Engineer: The target is a tail assembly chaperone from Lewinellaceae: MSQLSDAEIAEAATAVRRGMEVYVHREHGRMLVADDPERNVRADPEVFEIIMQTVSTDPDAYVHIERMPTDQAIQVMRDFTDRVRNQELWQNLSYALKRPRPFRTFKDELSKFPKNYERWRDFRQSRYEDYVRRSLQEG

The starting minibinder is: MSELERAKRRFYAALREFLARVVALFVSVRLHSDGSGVSLETSIRPRAGLSESSLSPAERAAVRELYEAARNLQRVIDELRRQ

A model of the two together, with the target as the first chain:
């Protein structure tokens, strides 16, 4: 399997974090990123169909990097929370993770602390890059 | 058929031809539309360690047409946003 560069891994990770479908060709490493209109009403259905027709011509030739499972995405948030040194923020993030809408509540609490929000974005990106690398190894 | 629809159709045809011919490039395409407007984001780059000079004339023509179709679609989108 062709190895992807760090920049290509980062782009795949960003696409996965945005909820897009990512396909990587096992032999030559071509990456196709598709925004599924059934998951994103803004996505153009013809672009999606064109990309999916390309994959479906030889589906075994591609690694499908799936969306990160919800429980794993929550664990990323929990891991970041464990690294927070500000007591007030730590308490608020811990509580947010127990709420019905933990992703939104987590983001809302972090937005009040710009420096920690920036650290969260970097931490999250790194974890999504790890997820992409694992998906490519297992696929 | 509207100018937007013509620009989209040209872009779709270019994308199909590109994907059929060119395998050595990284491709990311997002075309979005909603009540607030239409947007296009494309990213087309050589894979690491490859250059455009390694492409055949037919491959280069497909890359050029995709780039030109994307630029044209973006121009039409920008004009609609100003209205």

How does it sit?

Analyst: Every structure and binding outcome here is computed, not measured. The binder's first strand makes backbone hydrogen bonds with target M31, R42 and D44. Its first helix lays Y12, L15, R16 and L19 along the target helix bearing V47, I50 and T54. Each variant is compared with the incumbent, the best design so far.

Engineer: What does S28->L/L31->A/H32->F do?

Analyst: Predicted binding is about unchanged, so the start remains the incumbent. Binder L28 still touches target V33, A31 loses the backbone bond to target D44, and F32 only grazes target D35, where histidine made a hydrogen bond. Opposing effects could be cancelling.

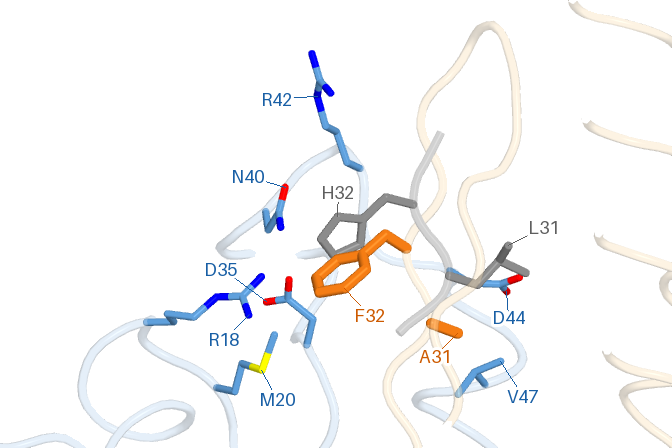
H32->F and L31->A near target D35, R42, D44 and V47, with old side chains gray, new ones orange and target residues blue. Here and below, any dashes link polar atoms that lie close in one sampled model; the text follows the consensus of the predictions, so the two can differ.

Engineer: And L19->R/V22->M/F26->I?

Analyst: That variant is predicted to bind far worse, with no reliable placement. In the incumbent, L19 and V22 make backbone hydrogen bonds to target R30, and F26 rests against target E11 and M31. Charge at 19 may be unwelcome, but the swaps cannot be separated.

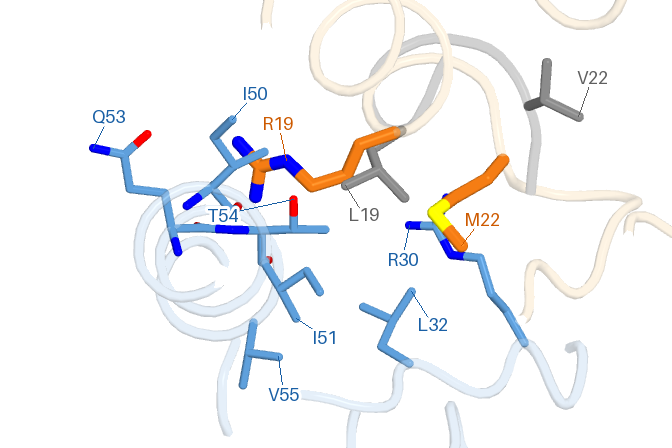
L19->R and V22->M overlaid on the incumbent's pose, near target R30, I50 and T54.

Engineer: What about V29->F?

Analyst: It is expected to make little difference and is not kept. The side chain leaves target V47 and brushes M20 and V33, while backbone bonds to target H28 and M31 disappear. The contacts don't explain why this costs so little.

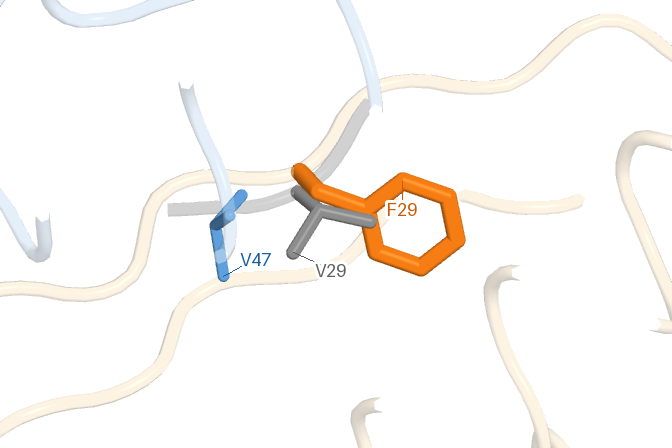
V29->F beside target V47.

Engineer: How does H32->L fare?

Analyst: It is predicted to bind better and becomes the incumbent. Leucine gives up the hydrogen bond to target D35 but stays against target R42 and A43, and binder V29 gains a backbone bond with target V33. A nonpolar side chain of this shape may let the strands pair more fully.

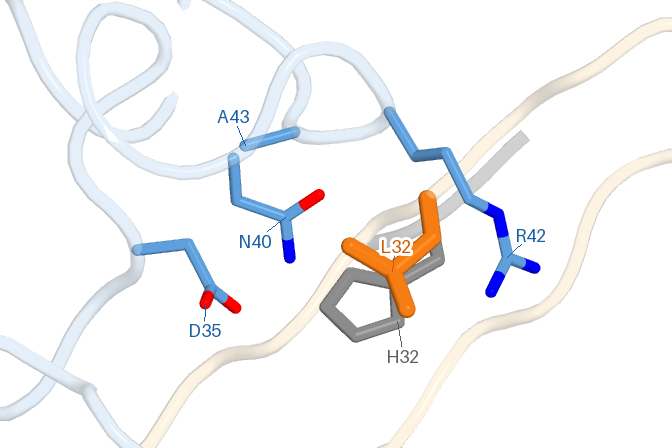
H32->L among target D35, N40, R42 and A43.

Engineer: What happens with R16->M/V29->F/R30->Y?

Analyst: Together they are expected to hurt badly, and no dependable complex emerges. They remove the salt bridges from binder R16 to target E46 and binder R30 to target D35, and enlarge a residue in the paired strand. Any of these could contribute.

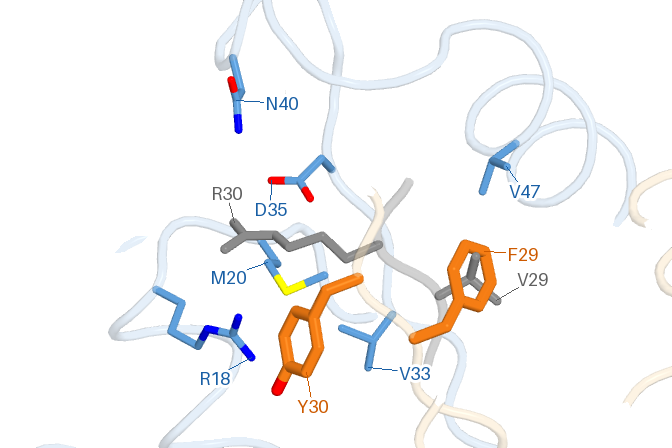
R30->Y and V29->F overlaid on the incumbent's pose, near target R18, V33, D35 and V47.

Engineer: And L15->I?

Analyst: Predicted binding is worse. Isoleucine still meets target I50, but binder V27 loses its backbone bonds to target M31 and V33. Branching nearer the backbone may shift how the helix sits, disturbing the strand too.

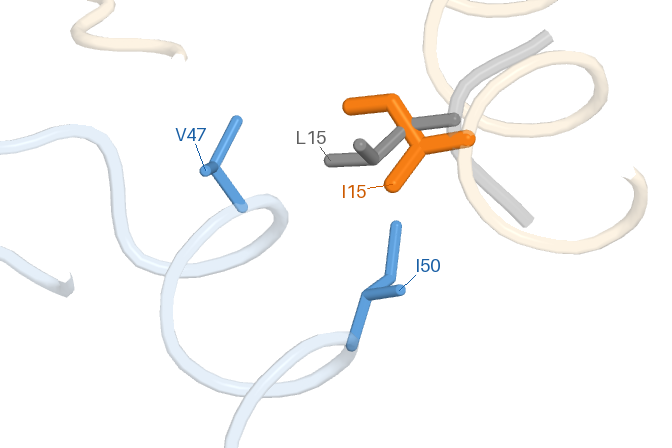
L15->I beside target V47 and I50.

Engineer: What does L19->K do?

Analyst: It is predicted to bind far worse, and its position on the target is uncertain. The leucine lies against target T54, a spot that probably suits a nonpolar side chain better than a charge that needs water.

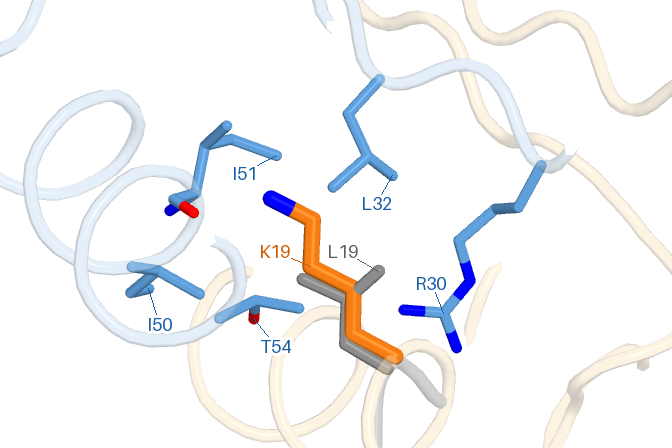
L19->K overlaid on the incumbent's pose, near target L32, I50, I51 and T54.

Engineer: How about A24->D/L31->A/L32->F?

Analyst: This combination is expected to hurt. Binder D24 only skims target H28, F32 keeps leucine's partners, and A31 loses the backbone bond to target D44. Pairing with target V33 also goes, which a new hydrogen bond from binder S28 to target E11 apparently cannot offset.

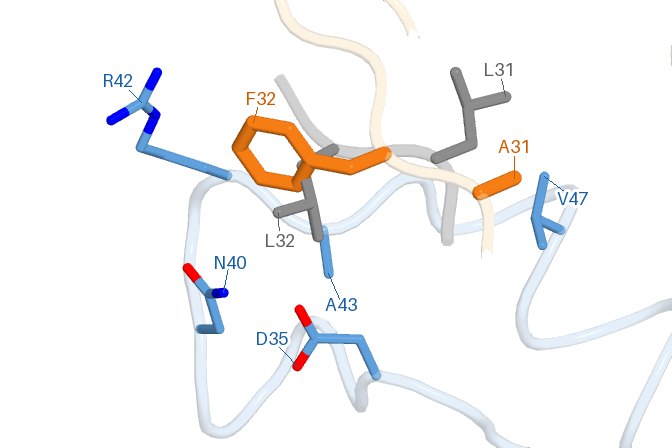
L31->A and L32->F near target R42, A43 and V47, with the old binder overlaid on the new pose.

Engineer: And L31->K?

Analyst: The prediction is far worse binding. Lysine still touches target D44 but loses the backbone bond there and the contact with target V47. Pairing with target M31 and V33 disappears too, suggesting that leucine's nonpolar contact helps seat the whole strand.

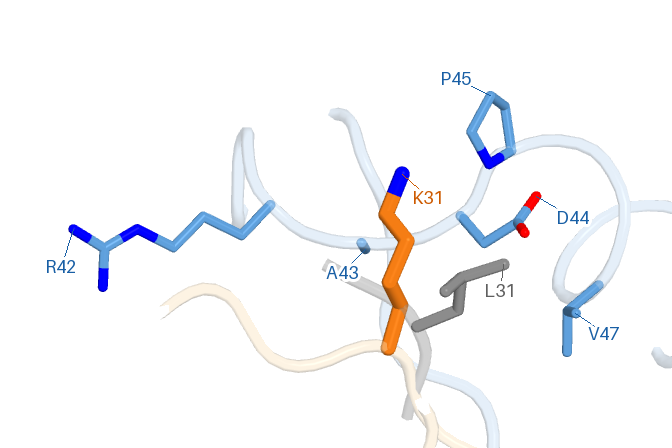
L31->K near target A43, D44 and V47.

Engineer: What comes of L32->P?

Analyst: It is predicted to bind worse. Leucine rested on target R42 and A43, whereas proline scarcely reaches R42, and binder V29 loses its bond to target V33. Proline's ring restricts the backbone and probably distorts the strand.

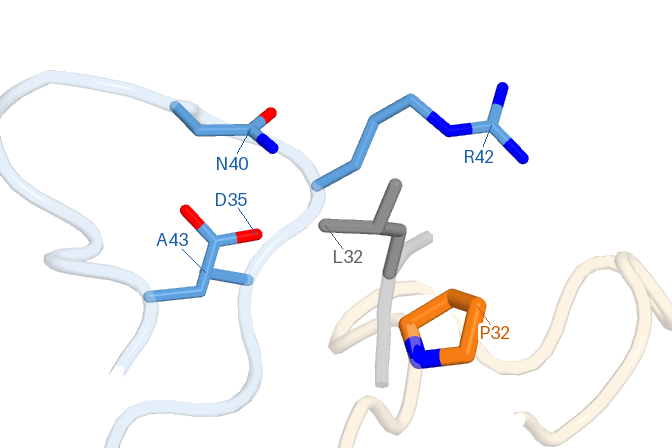
L32->P among target D35, N40, R42 and A43.

Engineer: And F11->H/L15->M/L31->F?

Analyst: These swaps are expected to hurt. Binder position 11 loses its faint contact with target V47, M15 adds one, and F31 keeps that contact but loses the backbone bond to target D44. Binder V27 also comes unpaired. Repacking here may displace the strand, though no swap is isolated.

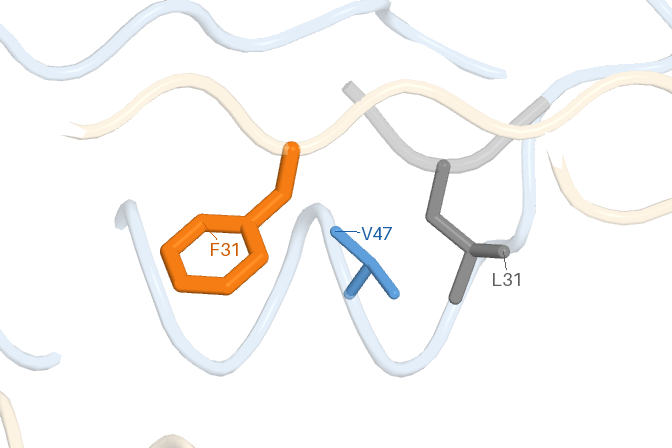
L31->F beside target V47, with the old binder overlaid on the new pose.

Engineer: What about V29->M?

Analyst: Worse binding is predicted. Methionine loses valine's contact with target V47 and backbone bond to target V33, and binder V27 unpairs. Phenylalanine may have cost less because the starting design had no bond from position 29 to lose.

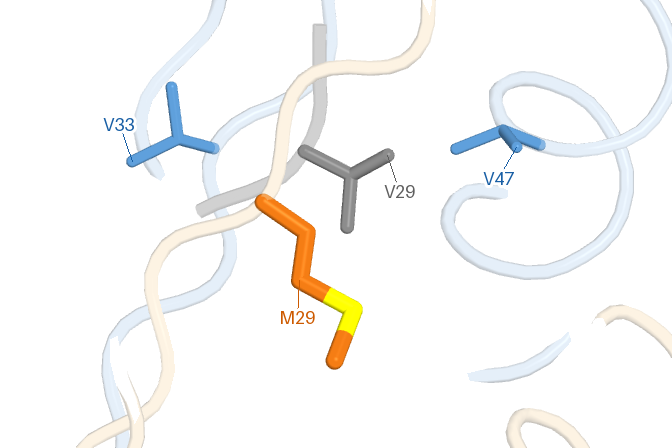
V29->M near target V33 and V47.

Engineer: How does F11->G/R30->S/A48->L fare?

Analyst: It is expected to hurt greatly, leaving no trustworthy arrangement. Serine cannot replace binder R30's salt bridge to target D35, and glycine may destabilize the helix. Binder A48 had a backbone bond to target E8, whose fate is unknown.

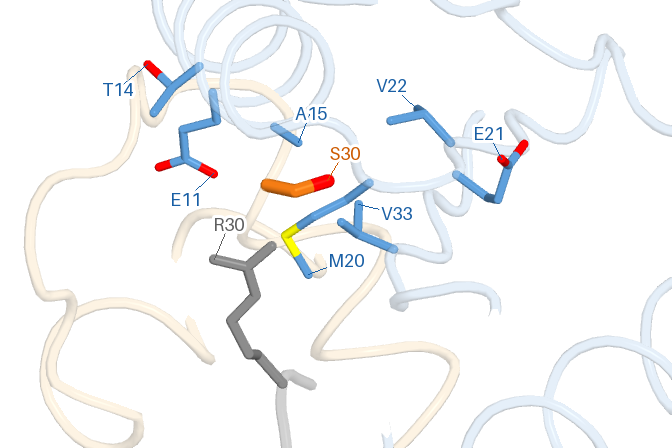
R30->S overlaid on the incumbent's pose, near target M20 and V33.

Engineer: And L19->H/V23->Y/E41->W?

Analyst: This variant is predicted to bind far worse and cannot be placed with confidence. It puts a polar ring at binder 19, enlarges the residue beside target H28 and removes binder E41's salt bridge to target R18. Their shares of the loss are unclear.

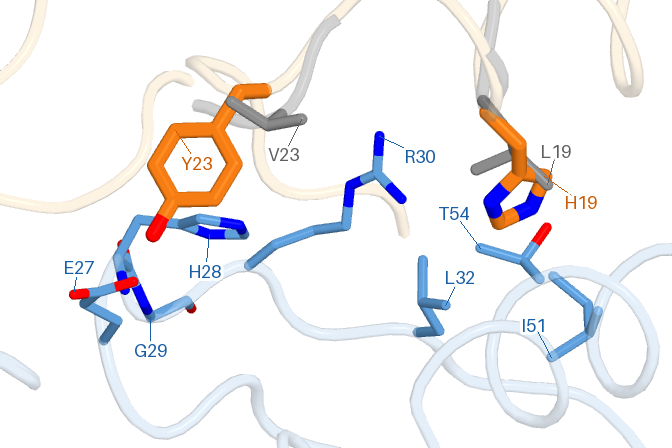
L19->H and V23->Y overlaid on the incumbent's pose, near target H28, R30 and T54.

Engineer: What does L19->Q do?

Analyst: It is expected to hurt severely. Glutamine leaves target T54, loses the backbone bond to R30, and only brushes target H28, R30 and Y62. Since it is uncharged, the trouble at 19 seems to be polarity more generally.

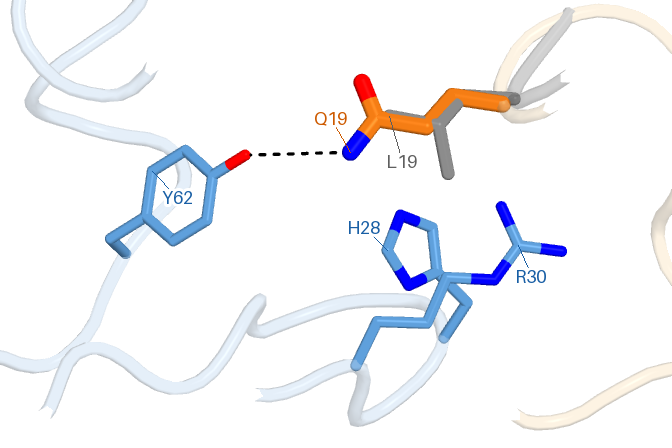
L19->Q near target H28, R30 and Y62, with the old binder overlaid on the new pose.

Engineer: How about R16->Y/S28->L/D34->Y?

Analyst: Binding is predicted to be far worse, with no convincing fit. The tyrosines remove salt bridges to target E46 and R42. That seems a likelier cause than binder L28, which appeared in a neutral variant, but none is tested alone.

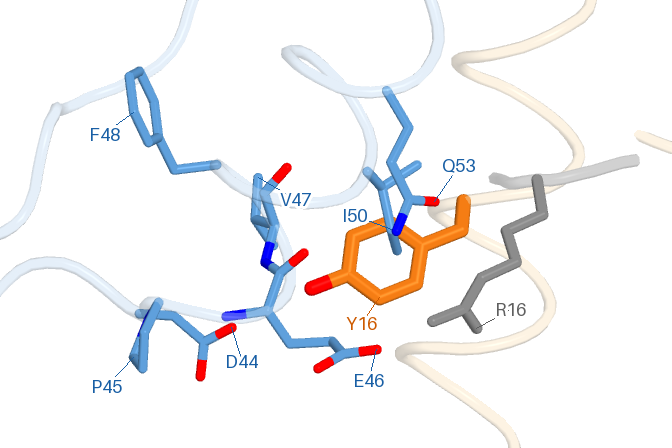
R16->Y overlaid on the incumbent's pose, near target E46 and I50.

Engineer: And V23->T/F26->N/S39->T?

Analyst: It is predicted to bind better and becomes the incumbent. Where binder F26 lay against target E11, M31 and V33, N26 hydrogen-bonds to target E8 and the backbone of M31. Binder T23 stays against target H28 without the backbone bond, and T39, like serine, hardly reaches target R42. Binder L19 gains contact with target L32 and I50. Asparagine plausibly suits this polar edge, but the credit belongs to the set.

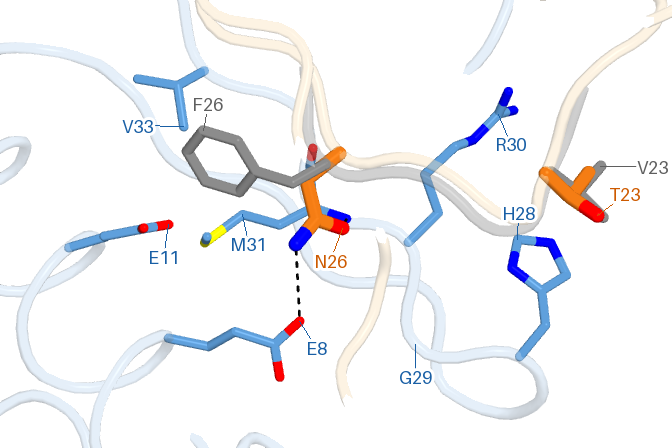
F26->N and V23->T near target E8, E11, H28 and M31.

Engineer: Which design comes out on top?

Analyst: The one carrying V23->T/F26->N/H32->L/S39->T, predicted to bind far better than the start, with a confidently modelled interface: MSELERAKRRFYAALREFLARVTALNVSVRLLSDGSGVTLETSIRPRAGLSESSLSPAERAAVRELYEAARNLQRVIDELRRQ

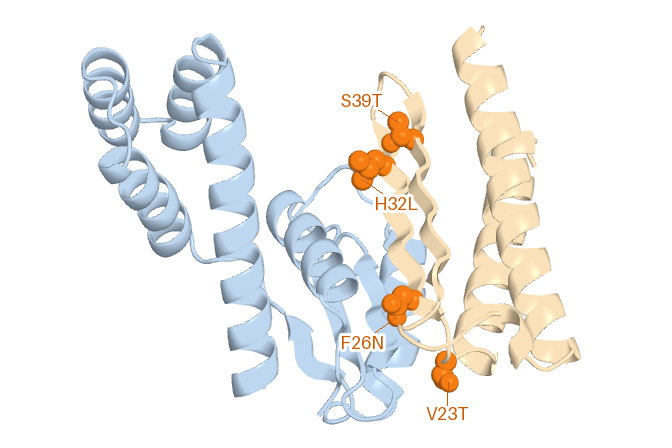
The final complex, with the target pale blue, the binder pale orange and side chains that differ from the start as orange spheres.

Engineer: So what does this target want from a binder?

Analyst: The predictions favor a strand whose V27, V29, L31 and S33 pair with the backbone of target M31, V33, D44 and R42, beside a helix covering target V47 and I50. Leucine is preferred at binder 15, 19, 31 and 32, and valine at 29. Small polar residues at 23 and 26 are favored together with T39. Around this core, binder R16, R30, D34 and E41 meet opposite charges, though their value is only inferred from combined swaps.

The predictions argue most strongly against polar or charged residues at binder 19 and lysine at 31, and also against isoleucine at 15, methionine at 29 and proline at 32. Even a swap that keeps its own contact can cost the strand its pairing.